Client: The target is a glutaredoxin domain-containing protein from unclassified Candidatus Peregrinibacteria.

Target sequence: MSIDLYTTPTCGYCKQLKAVLQEKKIAYVAHDVTTSEKDFNVMQEATNGGTSVPVTVIDKGTPKQQVAVGFDDAMALLKLS

Starting minibinder: MSRSEFERFKARVHRRILRRLRLGLSAVFRLEGYRVWFAVDSEGNIAFVAIRDGERLMAMIPAQ

Predicted structure:
Amino acid sequence: MSIDLYTTPTCGYCKQLKAVLQEKKIAYVAHDVTTSEKDFNVMQEATNGGTSVPVTVIDKGTPKQQVAVGFDDAMALLKLS
Amino acid sequence: MSRSEFERFKARVHRRILRRLRLGLSAVFRLEGYRVWFAVDSEGNIAFVAIRDGERLMAMIPAQ
Repeated sequence: MSIDLYTTPTCGYCKQLKAVLQEKKIAYVAHDVTTSEKDFNVMQEATNGGTSVPVTVIDKGTPKQQVAVGFDDAMALLKLS
Repeated sequence: MSRSEFERFKARVHRRILRRLRLGLSAVFRLEGYRVWFAVDSEGNIAFVAIRDGERLMAMIPAQ
């Protein structure tokens, strides 16, 4: 299972989600969309043009890929709520 | 661009972003020759990047 987060530096719920994953020792990769247009485009494709962060992508690039937009949906998708 | 010019540009971008959020439009648009993309969190904090001919501008606009 892979976890990819799409974030911005000032996003409070992005920081909170990272903190939860770190506390639970769940591996993830965070992508700051302000420093990489490529990462912004991946987020856009996963969300069909969404504007909101955080975005959580599970099993990126596989047939089993799942996407959550926002903190609450990410917690639910990861079964941490 | 000067500091004052950048602050005025940032304000113009900010107004366009708010309109796009109200209307449910995409996070990518063009303004004054720049390609602009942005993201927002649930608290209303906005980040944007604007690119034109290799020039890259970036700003963080805190909620309220």

Consultant: Every structure and binding outcome here is computed, not measured.

Client: Gain, loss or no change from V49L?

Consultant: A large predicted loss. The binder's Val49, on its third strand, rests against the target's Thr34. With leucine, no reliable binding arrangement emerges, perhaps because the longer side chain fits poorly there.

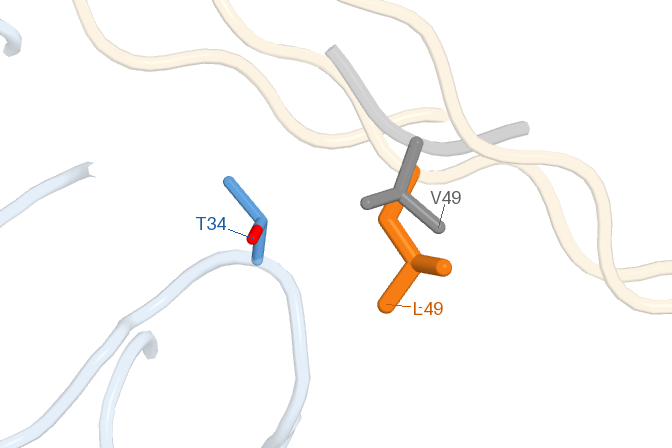
V49L beside target Thr34, with the old side chain gray, the new one orange and the target blue. Only one of the repeated predictions is pictured each time, with dashes for its possible hydrogen bonds; the text follows the consensus of the predictions, so the two can differ.

Client: Does R56F improve affinity?

Consultant: No, predicted affinity drops sharply. Arg56, on the binder's fourth strand, hydrogen-bonds to the backbone of target Thr34. A phenyl ring cannot do that, which may explain why the variant has no dependable placement.

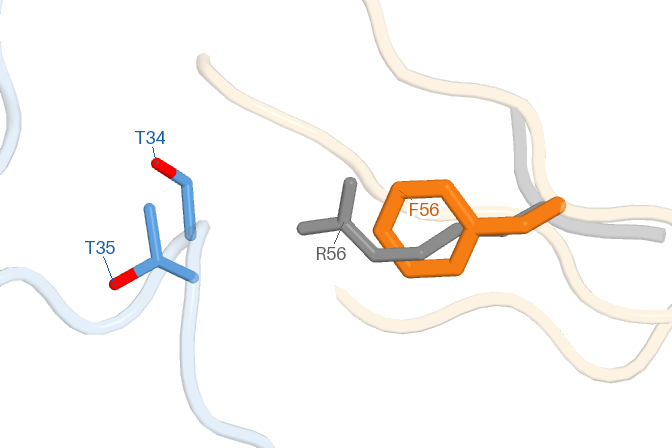
R56F with target Thr34 and Thr35.

Client: Is N45T/V49H an upgrade or a downgrade?

Consultant: A steep predicted downgrade, leaving the complex uncertain. On the binder's third strand, Asn45 only grazes target Thr10, while Val49 meets target Thr34. Histidine, like leucine, may be too bulky at 49, but the threonine could share the blame.

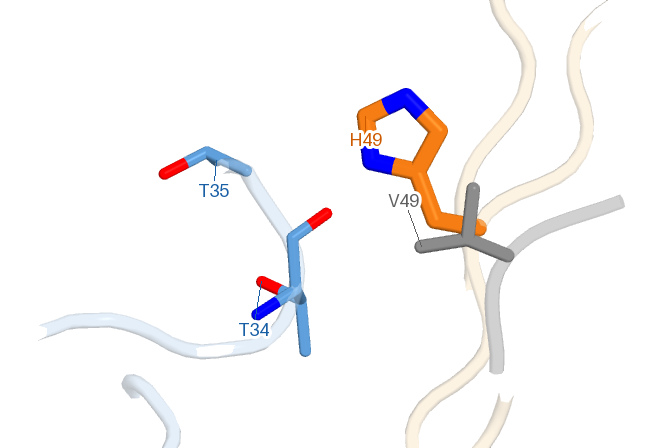
V49H with target Thr34 and Thr35.

Client: Is L21S/R56Y an upgrade?

Consultant: No, a major predicted downgrade, with no trustworthy arrangement. The binder's helical Leu21 lies against target Thr51, and serine offers less nonpolar surface. Tyrosine replaces the arginine that bonds to target Thr34. Either change could be responsible.

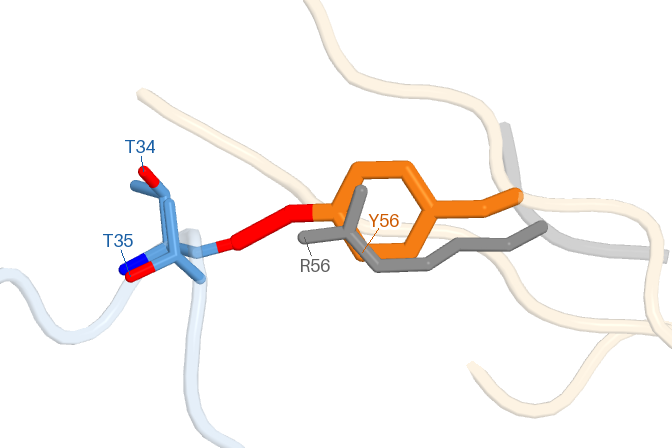
R56Y with target Thr34 and Thr35.

Client: Is L25N a gain-of-affinity substitution?

Consultant: No, expected affinity falls heavily, and the binder's placement becomes doubtful. Its loop residue Leu25 only brushes target Thr51, so the contacts don't explain a loss this large.

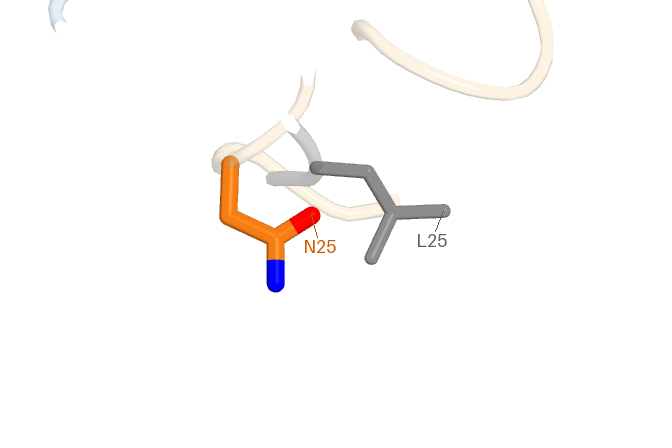
L25N laid onto the earlier design's pose, with no target residue close enough to draw.

Client: Gain, loss or no change from F38Y/R56F?

Consultant: A large predicted loss, without a convincing complex. Phe38, on the binder's second strand, touches target Thr51, and tyrosine adds a polar hydroxyl. R56F removes the bond to target Thr34 and is damaging alone, so the tyrosine's effect is unknown.

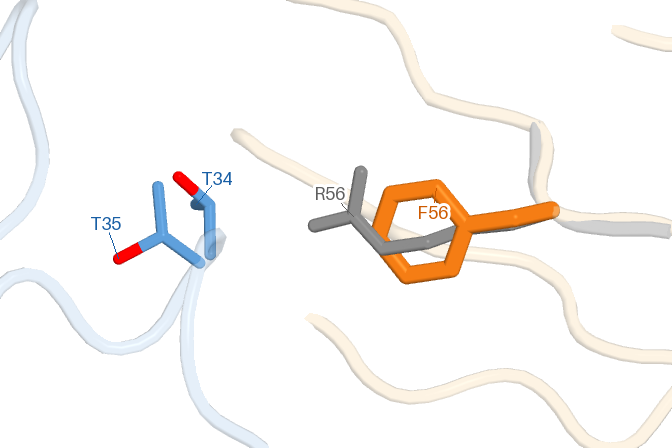
R56F laid onto the earlier design's pose, with target Thr34 and Thr35.

Client: Does S42E improve affinity?

Consultant: Yes, predicted affinity improves. In a binder loop, Ser42 hardly reaches target Tyr13 and Val53. Glutamate lies against target Tyr13 and Gly70 and hydrogen-bonds to the backbone of target Phe71. Its reach and hydrogen-bond-accepting tip apparently outweigh the binder's Ala39 loosening from target Val53. This variant becomes the incumbent.

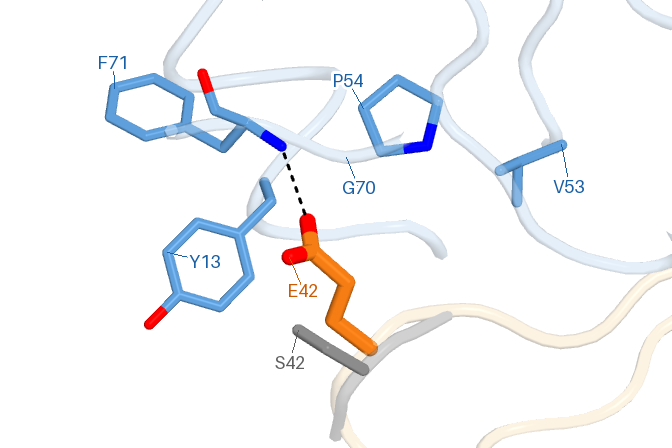
S42E with target Tyr13, Val53, Pro54, Gly70 and Phe71.

Client: Is F38I an upgrade or a downgrade?

Consultant: A severe predicted downgrade. The binder docks differently: where its Phe38 leaned on target Thr51, Ile38 makes a backbone hydrogen bond to target Thr10. The aromatic ring may help maintain the original arrangement.

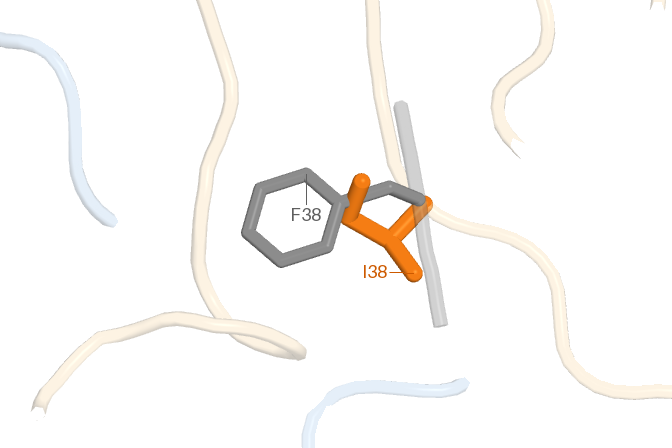
F38I, with the old binder laid onto the new pose and no target residue close enough to draw.

Client: Is E42D an upgrade?

Consultant: No, a predicted downgrade. The binder's Asp42 still touches target Tyr13, but loses target Gly70 and the bond to target Phe71. The charge is unchanged, so the shorter reach is the likely cause.

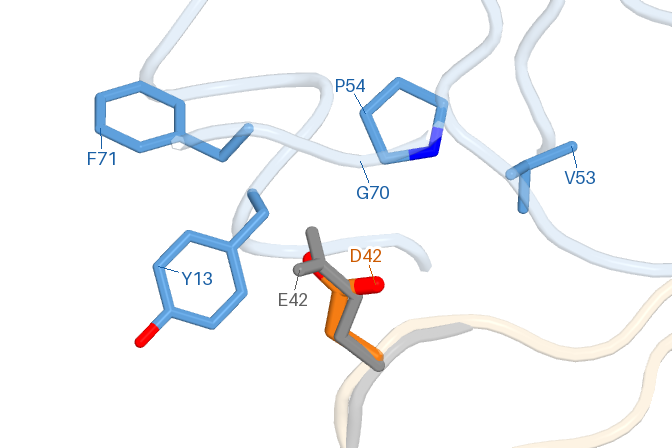
E42D with target Tyr13, Val53, Pro54, Gly70 and Phe71.

Client: Is E42N/E43D a gain-of-affinity pair?

Consultant: No, it greatly reduces computed affinity. The binder's Asn42 keeps target Tyr13 but misses Gly70 and Phe71. Next door, its Glu43 also lies against Tyr13, whereas Asp43 finds no stable partner. Shortening both probably withdraws the loop from this patch, though their shares can't be separated.

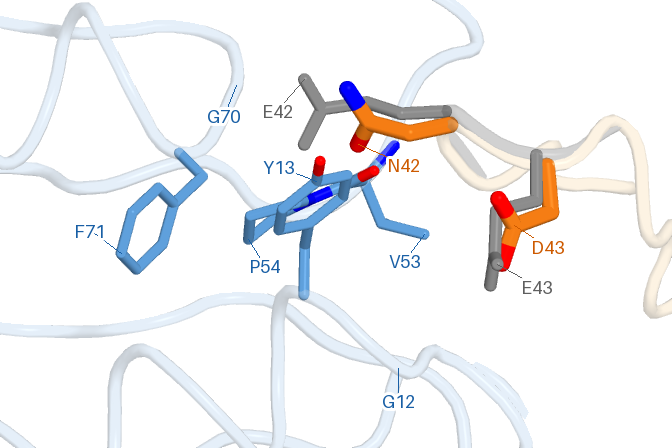
E42N/E43D with target Gly12, Tyr13, Val53, Pro54, Gly70 and Phe71.

Client: Gain, loss or no change from A39S/E42K?

Consultant: A heavy predicted loss, with no reliable docking. Ala39, on the binder's second strand, skims target Thr8, Val33, Thr51 and Val53, and serine makes that spot more polar. Lysine at 42 reverses the charge and cannot accept a hydrogen bond from the backbone of target Phe71. Both are plausible causes.

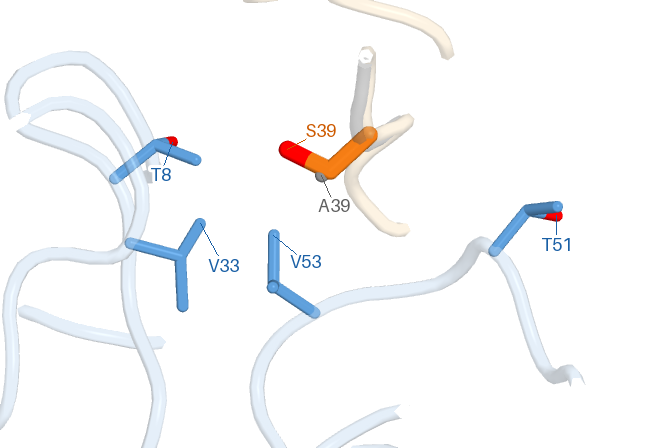
A39S laid onto the earlier design's pose, with target Thr8, Val33, Thr51 and Val53.

Client: Does R35K/N45D improve affinity?

Consultant: No, predicted affinity plunges, and the arrangement is uncertain. Arg35, on the binder's second strand, forms a salt bridge with target Glu37. Lysine keeps the charge but lacks arginine's broad hydrogen-bonding head, while Asp45 adds negative charge near target Thr10. Neither is tested alone.

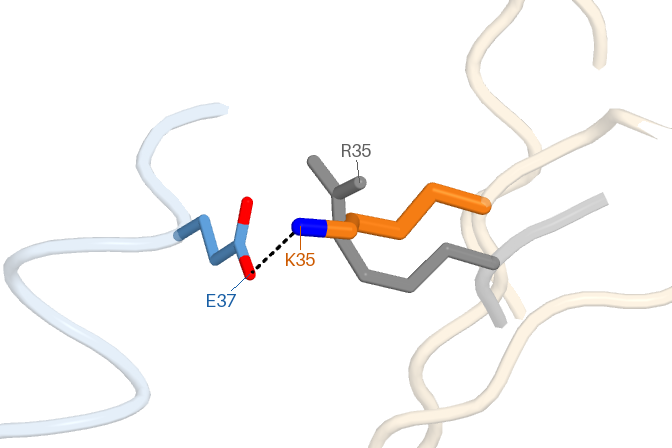
R35K with target Glu37.

Client: Is R35V/A47S an upgrade or a downgrade?

Consultant: A large predicted downgrade. The binder's Val35 cannot form the salt bridge to target Glu37 and makes no lasting contact. On the third strand, Ser47 touches target Thr8 as alanine does. The binder's Glu42 gains packing with target Phe71 and its Met58 with target Thr34, while its Met60 leaves target Pro9. I suspect the missing salt bridge, though serine may contribute.

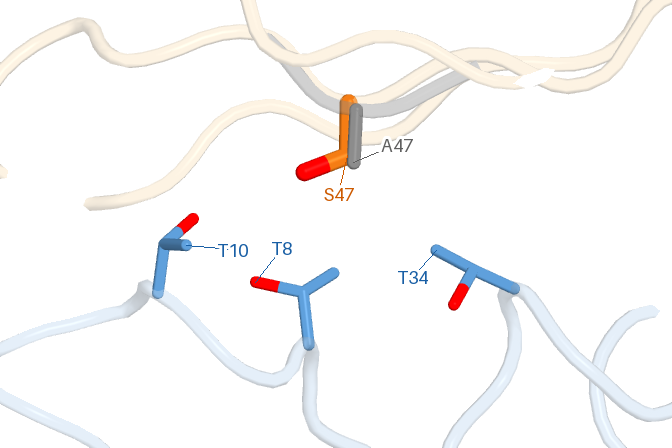
A47S with target Thr8, Thr10 and Thr34.

Client: Is A27P/V28R an upgrade?

Consultant: Yes, a predicted upgrade. Pro27, in a binder loop, keeps alanine's contacts with target Phe40 and Thr51 and adds target Gln44. Arg28, on the first strand, lies against target Phe40 as valine does, and also hydrogen-bonds to target Asn41. The binder's Phe38 slips off target Thr51. Fuller coverage of this target helix probably helps, but neither substitution earns the credit alone. This variant, still carrying Glu42, is the new incumbent.

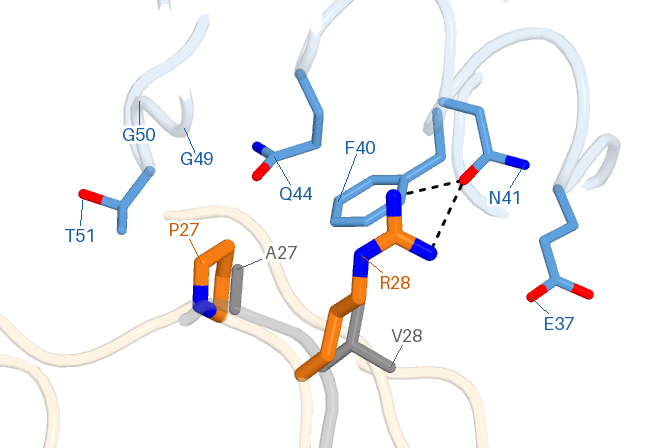
A27P/V28R with target Glu37, Phe40, Asn41, Gln44, Gly49, Gly50 and Thr51.

Client: Is D41A a gain-of-affinity substitution?

Consultant: No, predicted affinity is essentially unchanged. On the binder's second strand, alanine touches target Cys11 just as Asp41 does, so the charge seems dispensable. The binder's Glu42 gains a backbone-to-backbone hydrogen bond with target Val53, and its Glu43 reaches target Cys11 and bonds to the Gly12 backbone. Its Val40, however, stops packing against target Thr51. The incumbent stays.

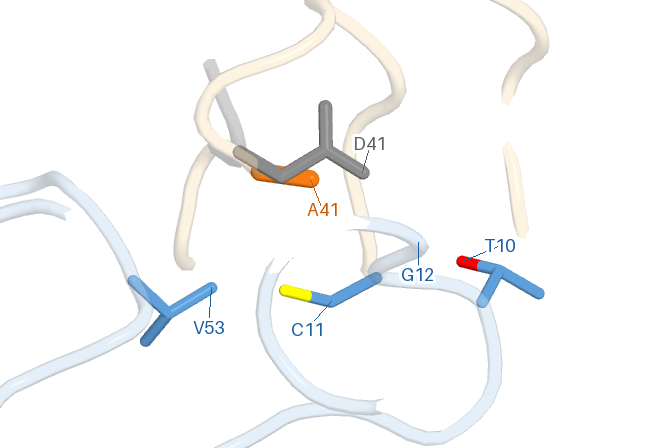
D41A with target Thr10, Cys11, Gly12 and Val53.

Client: Gain, loss or no change from E42D on this incumbent?

Consultant: A predicted loss again. The binder's Asp42 holds target Tyr13 but gives up target Gly70 and the Phe71 hydrogen bond, reinforcing the inference that length matters here.

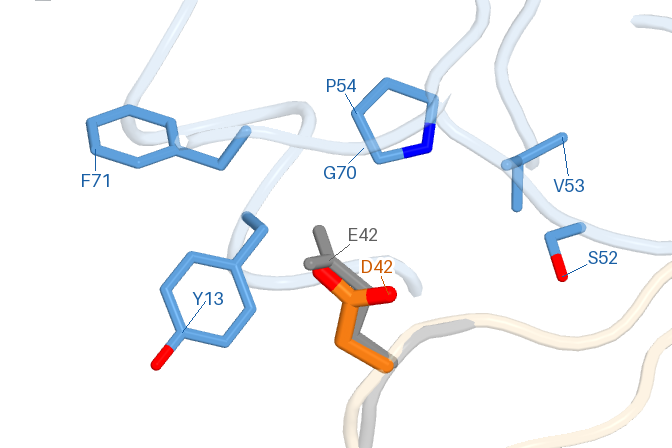
E42D with target Tyr13, Ser52, Val53, Pro54, Gly70 and Phe71.

Client: Does M60T improve affinity?

Consultant: No, predicted affinity is about steady. Met60, on the binder's fourth strand, covers target Pro9 and Thr10. The smaller threonine keeps only Thr10, suggesting that the proline contact adds little. The incumbent keeps methionine.

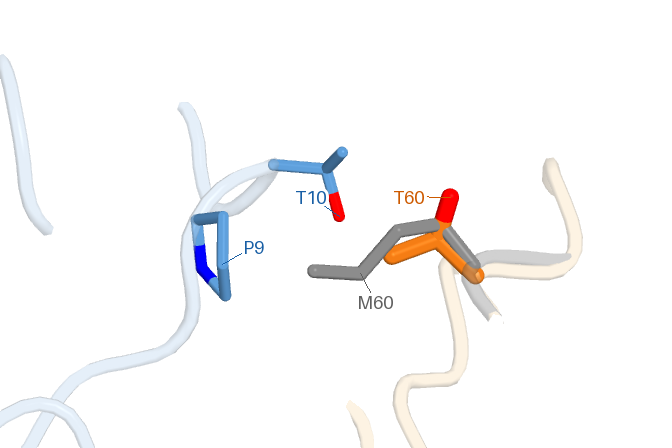
M60T with target Pro9 and Thr10.

Client: Which design is best overall?

Consultant: The one carrying A27P/V28R/S42E. It is predicted to bind far better than the start, with a confidently modelled interface.

Final sequence: MSRSEFERFKARVHRRILRRLRLGLSPRFRLEGYRVWFAVDEEGNIAFVAIRDGERLMAMIPAQ

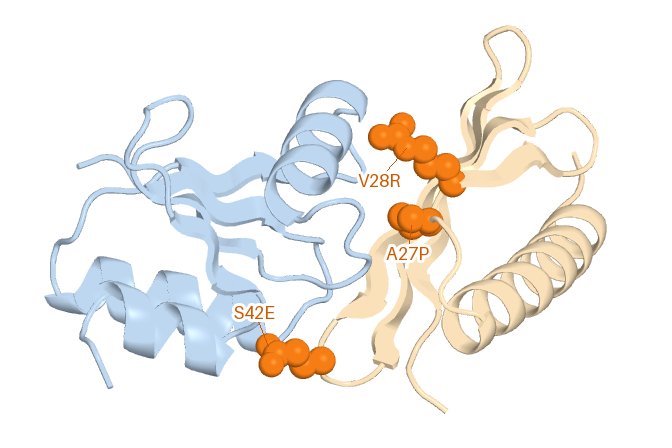
The final complex, with the target pale blue, the binder pale orange and side chains that differ from the start as orange spheres.

Client: What does this target want from a binder?

Consultant: The predictions favor hydrogen bonds to its backbone, surrounded by close packing. The binder's Val40 pairs backbone to backbone with target Thr51 and Val53, and its Trp37 bonds to the Val33 backbone while lying against the target's Glu37 and Phe40, though neither binder position is varied.

Among the binder positions that are varied, the predictions favor glutamate at 42, long enough to reach target Phe71, arginine at 56 for the backbone of target Thr34, and compact valine at 49. Proline at 27 with arginine at 28 suits the target helix bearing Phe40, Asn41 and Gln44. Arg35, opposite target Glu37, looks worth keeping, as do Leu21 and Glu43, although that evidence comes only from paired substitutions. Position 41 tolerates alanine, and 60 tolerates threonine.

The predictions argue against shorter side chains at 42, larger ones at 49, aromatic rings at 56, asparagine at 25 and isoleucine at 38. Those last two suggest that a residue can matter even when it has little contact with the target.